The target is an anti-sigma factor antagonist from Nonomuraea.

Its sequence is: MARLVIDMERHGDVDVVRLTGELDMSSKHLLTTALAGPLAAERPRIVLDMAGLRFCDSSGLWQLIDSQRRAESRGGGLRLAGVRGVLARLLTITQLVDQFPPYGSLEDACHWSSLR

The starting minibinder is: NKKEKKVKREVKITIKKKEGGIVEIEIEVDVTDGGKKEKYILLIELKNPTEDDLEQIIFFAELAKNALTSKIEEILLLLFFSLSSKFSFERKQ

This is the structural model for those sequences.
């Protein structure tokens, strides 16, 4: 059964959100709900671990874009770790790699320098 | 960049509200490259689209406009298939 499972963890001031499965029109509301708390924080620092994501379409990608914009509007940010497969291809086709710079590991994505 | 000066791109988004909560959306991307003209059209009908659906459509239309010409069709197809669950004819027999 195809579904999206979201696992949440906090590493210091960074919210780590792990996605497993498929992010699309039918499942993206699960991500919206999961991110409501982290996005309400002052200067949100959010890392999405995408290593377990097996599928993403333009609706899923739009949700990632919207979430990042919301984090940035509050002075924070949203990063993707473990981007591979379909999502990596989507970012290339849509020319959005600069919006979501590749972080090779979850550890790298969680090293959040505030300024400089 | 001489290459970008020779390629002109325009996007037109037409939104027509129909009966039954159906919204017809046409995206047209026109490309002029060295005197050659190409046109990429996506026409879809959505049942009760949310504002978020419409924002996604507008955003991806702009991405298609600014993309390399070889990627325009792929971007429009990605959008098309992503919205398929909301097509008016897909929800009806």
């Amino acid at each position: 059964m195809a579904r999206l499972v979201i696992d949440m963890e906090r590493h210091g001031d960074v919210d780590v959100v792990r996605l497993t499965g498929e992010l699309d029109m039918s499942s993206k509301h699960l991500l919206t709900t999961a991110l409501a708390g982290p996005l309400a924080a002052e200067r949100p620092r959010i890392v999405l671990d995408m290593a377990g994501l097996r599928f993403c379409d333009s609706s899923g990608l739009w949700q990632l874009i919207d979430s990042q914009r919301r984090a940035e509007s509050r002075g924070g940010g949203l990063r993707l770790a473990g981007v591979r497969g379909v999502l990596a291809r989507l970012l290339t086709i849509t020319q959005l790699v600069d919006q979501f710079p590749p972080y090779g590991s979850l550890e790298d994505a969680c090293h959040w320098s505030s300024l400089r | 960049n001489k290459k970008e000066k020779k390629v002109k791109r325009e996007v037109k988004i037409t939104i027509k509200k129909k009966e039954g909560g159906i919204v017809e959306i046409e995206i047209e991307v026109d490309v002029t490259d060295g005197g050659k003209k190409e046109k990429y059209i996506l026409l879809i009908e959505l049942k009760n689209p949310t504002e978020d659906d419409l924002e996604q459509i507008i955003f991806f239309a702009e991405l298609a406009k600014n993309a390399l010409t070889s990627k325009i069709e792929e971007i429009l197809l990605l959008l098309f298939f992503s919205l398929s669950s909301k097509f008016s004819f897909e929800r009806k027999q």

All the structures and binding effects here are computed predictions, untested by experiment.

Our first trial pairs K71H with S82G, and the mutations are predicted to make the binder less sticky toward the target. Binder S82, in a loop, hydrogen bonds to target D57, S58 and S59, whereas glycine keeps no steady contact. On the binder's second helix, H71 gains a hydrogen bond to target R89. Losing the serine's bonds may outweigh that gain, though we cannot separate the two effects.

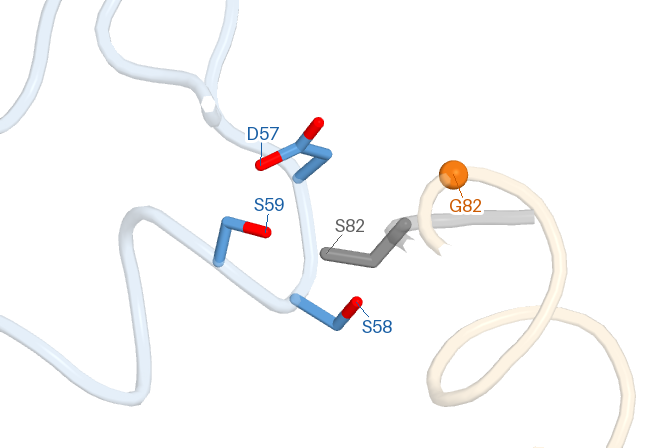
S82G near target D57, S58 and S59, with the old side chain gray, the new one orange and target residues blue. Dashes in these pictures mark polar contacts in a single prediction; only those that persist from model to model count as bonds in the text.

Next, the variant with D52F and K71H is predicted to bind far worse. Binder D52, on the first helix, forms a salt bridge with target K28 and a hydrogen bond to target W62. Phenylalanine's side chain can do neither, but the variant has no reliable placement on the target, so the cause stays open. The starting sequence remains our working design.

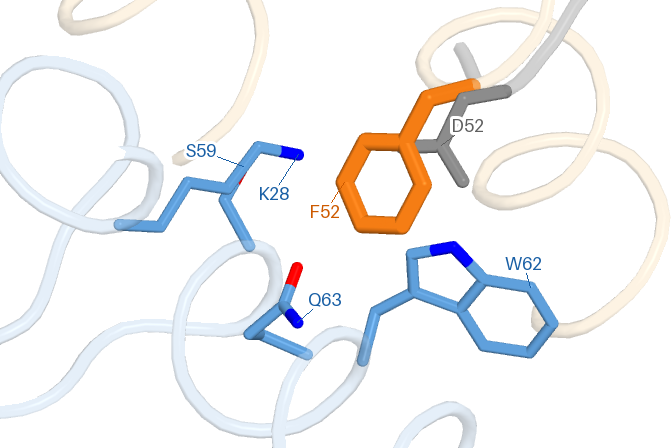
D52F laid onto the earlier design's pose, near target K28, S59, W62 and Q63.

The Q56G variant is expected to bind more tightly than the working design, and replaces it. Binder Q56, on the first helix, hydrogen bonds to target S58 and S59 and rests against target W62, which glycine only grazes. But the binder shifts, and its D53 now meets target M25 and forms a salt bridge with target K28, taking over from binder D52. Removing a side chain may let the whole helix sit better.

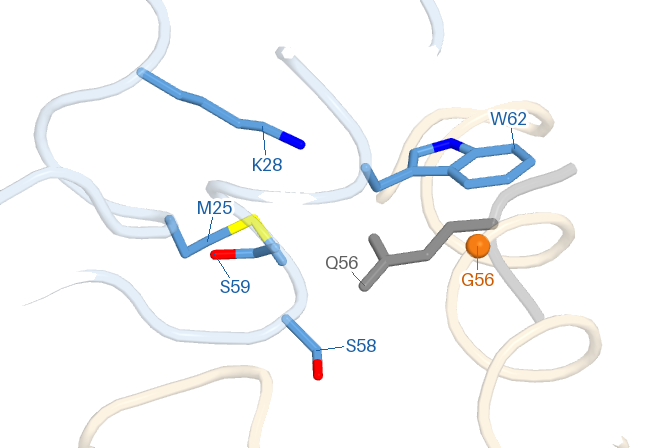
Q56G among target M25, K28, S58, S59 and W62.

At the same position, G56D renders the binder far less sticky in the prediction. Where glycine brushes target W62, aspartate leaves us without a dependable bound structure. Plausibly, this spot has little room for a side chain, especially a charged one that must shed water to fit. We keep glycine.

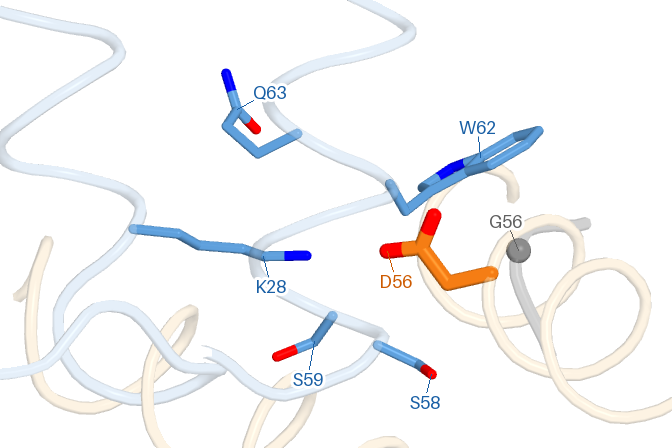
G56D laid onto the earlier design's pose, near target S58, S59 and W62.

The L83Y variant is computed to bind the target worse. Binder L83, in a loop, has no lasting contact here, while tyrosine reaches target M25 and S59. Meanwhile, binder L68 and T69 lose their hold on target I93. The ring seems to buy local contact at a cost elsewhere, and leucine stays.

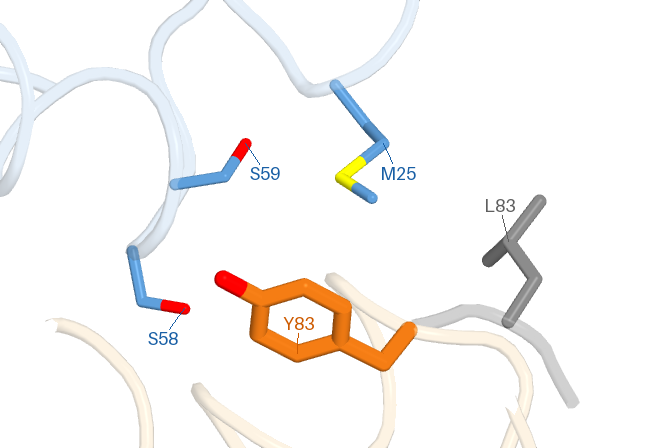
L83Y near target M25, S58 and S59, with the old binder laid onto the new pose.

With L78F, predicted binding is less tight than in the working design. Binder L78, on the second helix, lies against target L90, I93 and T94; phenylalanine instead meets target V86, R89 and L90. Binder L77 also loses contact with target V86, so the ring may disturb how this helix sits. We leave the mutation behind.

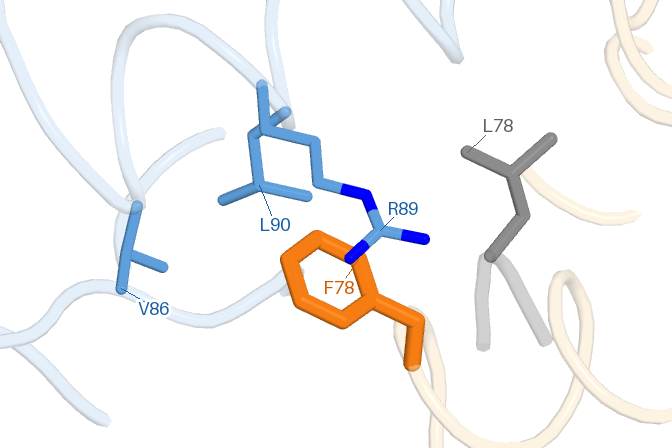
L78F near target V86, R89 and L90, with the old binder laid onto the new pose.

L68S makes the modeled binder stickier toward the target, and joins Q56G in the working design. Binder L68, in a loop, touches target Q95 and shares a backbone hydrogen bond with target I93; serine has no stable contact. The binder shifts again, bringing its I75 against target I93 and its L79 backbone into hydrogen bonding with target S58. Releasing the loop may allow the second helix to settle more favorably.

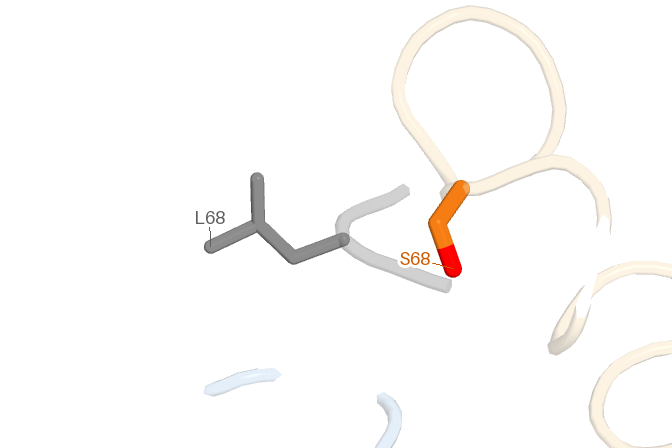
L68S, with the old binder laid onto the new pose and no target residue close enough to draw.

On this new background, the L83Y variant is predicted to bind far worse. Binder L83 now already touches target M25, and tyrosine adds target S59. However, binder L46 loses target M25, and the bond between the backbones of binder L79 and target S58 disappears. Again, the ring appears to displace useful contacts, and we keep leucine.

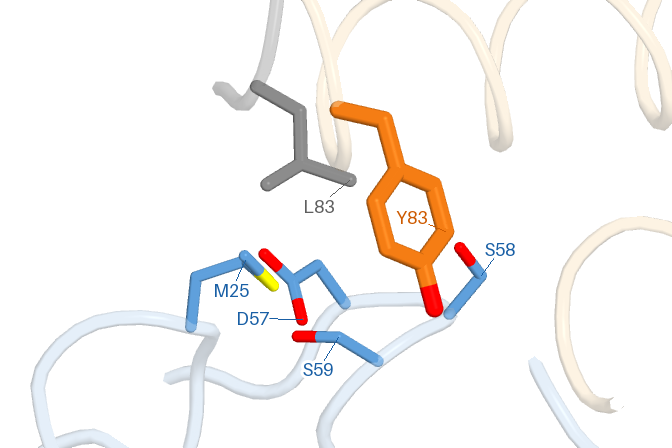
L83Y beside target M25, D57, S58 and S59.

The L83F variant is expected to bind far less tightly than the working design. Like leucine, phenylalanine touches target M25, but that same backbone bond goes, as does the salt bridge from binder E74 to target R89. Since both rings fare poorly, aromatic bulk is a likelier culprit than tyrosine's hydroxyl. The working design is unchanged.

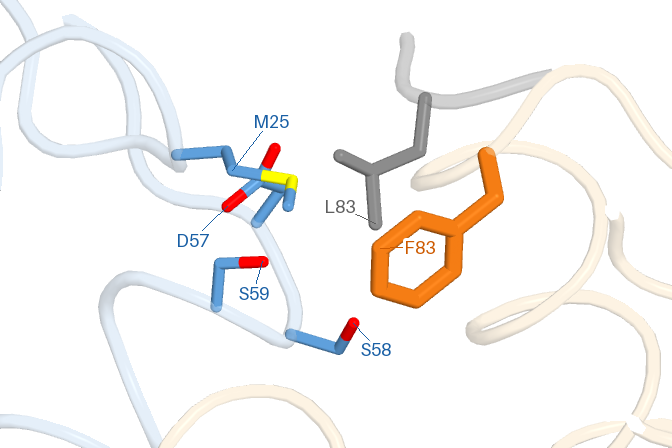
L83F beside target M25, D57, S58 and S59.

Back on the first helix, D52R is predicted to leave the binder far less sticky. Binder D52 hydrogen bonds to target W62 and sits near the like charge of target D66, so a positive residue might seem a natural fit. Yet the arginine variant cannot be placed with confidence, leaving no contacts to explain the result. We set it aside.

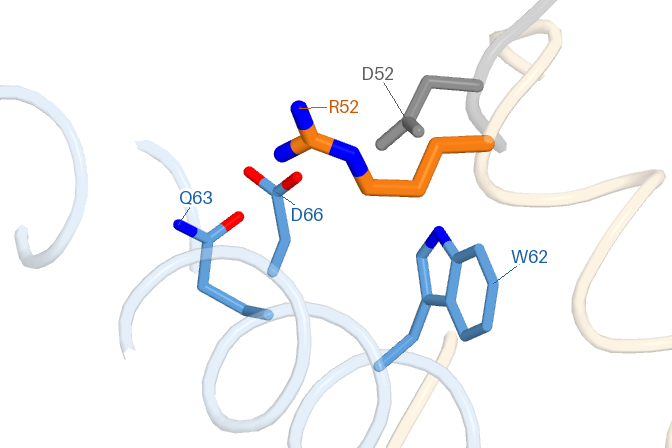
D52R laid onto the earlier design's pose, near target W62, Q63 and D66.

The F59Y variant is computed to bind about as well as the working design. Binder F59, on the first helix, leans against target W62, and tyrosine does the same. The added hydroxyl finds no evident partner, and we retain phenylalanine.

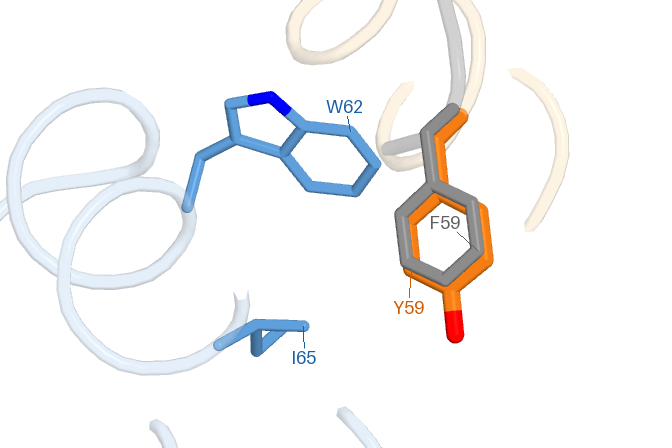
F59Y beside target W62 and I65.

With L79Y, the binder is expected to hold the target far less tightly. Binder L79, on the second helix, nestles against target S58 and L90 while its backbone hydrogen bonds to that serine. Tyrosine yields no trustworthy bound arrangement, perhaps because its ring cannot fit where the backbones come so close. Leucine stays.

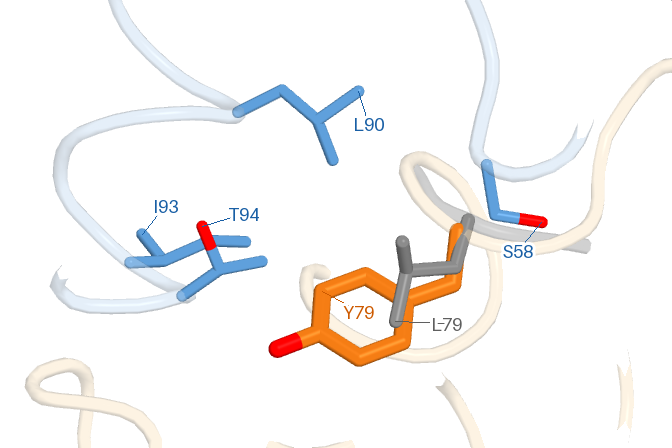
L79Y laid onto the earlier design's pose, near target S58, L90, I93 and T94.

Together, D52F and S85E are predicted to make the binder stickier, and both enter the working design. Binder F52 keeps the backbone hydrogen bond to target W62, spreads against target W62, Q63 and D66, and removes a negative charge beside that aspartate. Binder position 85, in a loop, has no steady contact before or after. The contacts point toward F52, but neither mutation is tested alone.

Why does this differ from the earlier D52F trial? K71H is absent, and binder D52 has since given up its salt bridge to target K28, so replacing it may cost less.

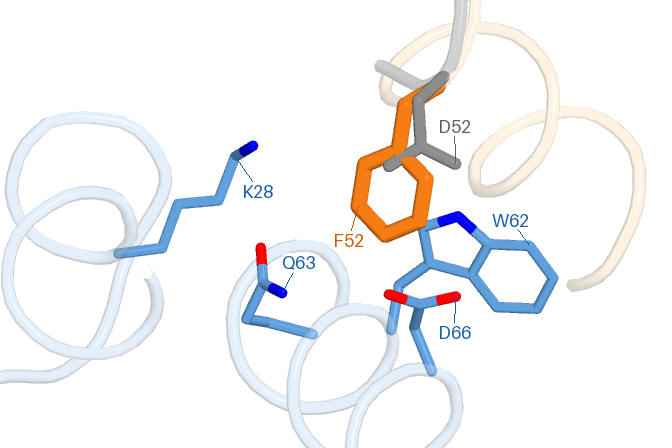
D52F among target K28, W62, Q63 and D66.

The variant with K47E and F52N is computed to bind worse. Binder position 47, on a strand, makes no lasting contact with either residue. Binder N52 hydrogen bonds to target W62 but gives up the ring's broad packing. That suggests covering this surface matters more than an added hydrogen bond, although the charge reversal could contribute. Neither mutation is kept.

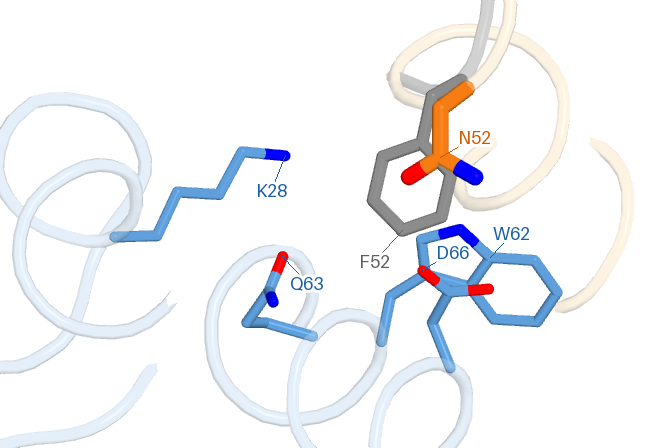
F52N among target K28, W62, Q63 and D66.

Tried again with binder F52 in place, F59Y is predicted to give about as tight a hold as the working design. Either ring rests on target W62, so the hydroxyl still seems to add little, and phenylalanine remains.

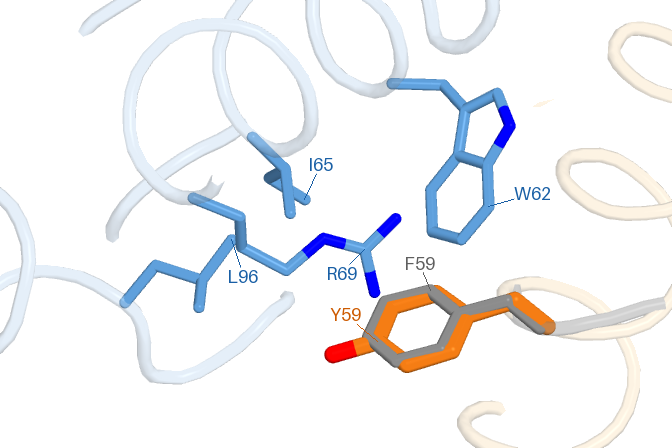
F59Y near target W62, I65, R69 and L96.

Returning to the second helix, L78F leaves the modeled binder about as sticky as before. Binder L78 now touches target R89 and I93; phenylalanine keeps both and adds target L90. Elsewhere, binder F59 gains target I65 while binder S82 loses target F55. The shifted binder seems to accommodate a ring that was costly earlier, but without a clear gain we keep leucine.

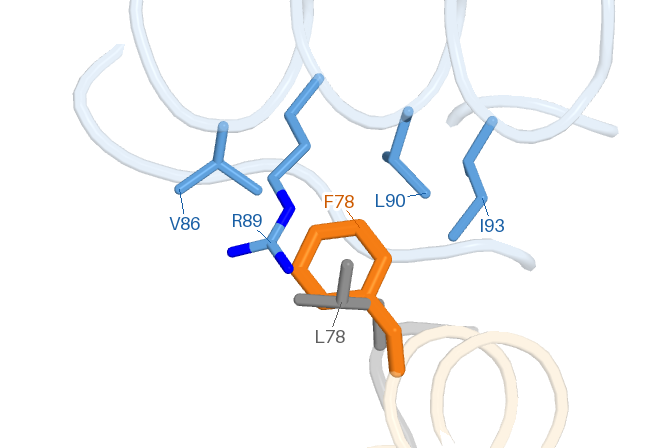
L78F near target V86, R89, L90 and I93.

The best design overall carries D52F, Q56G, L68S and S85E, and is predicted to bind far better than the start, with a confidently modeled interface.

Its sequence is: NKKEKKVKREVKITIKKKEGGIVEIEIEVDVTDGGKKEKYILLIELKNPTEFDLEGIIFFAELAKNASTSKIEEILLLLFFSLSEKFSFERKQ

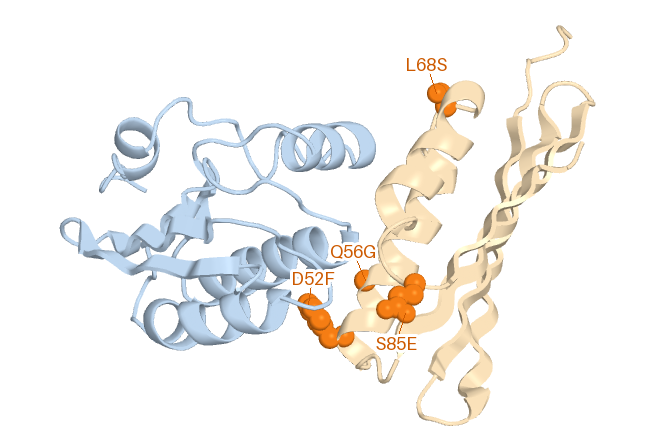
The final complex, with the target pale blue, the binder pale orange and side chains that differ from the start as orange spheres.

So what does this target want? On the binder's first helix, the predictions favor aromatic rings around target W62: F52, F60, and either phenylalanine or tyrosine at 59. They favor glycine at binder position 56, with acidic D53 paired to target K28. On the second helix, the binder's aliphatic I75, L78 and L79 cover target I93, its E74 pairs with target R89, and its L79 backbone bonds to target S58. In the binder's loops, the favored design has serine at 68, serine at 82 against target F55, and leucine at 83 against target D57. Binder D53, F60, E74 and I75 are never varied, so their roles rest on modeled contacts alone.

The predictions disfavor aspartate at binder position 56, arginine at 52, tyrosine at 79, and either ring tried at 83. The pairs containing K71H, S82G or F52N also fare worse, with the blame unresolved. More broadly, the predictions favor side chains that appear to let both helices settle against the target, even when that means giving up a local contact.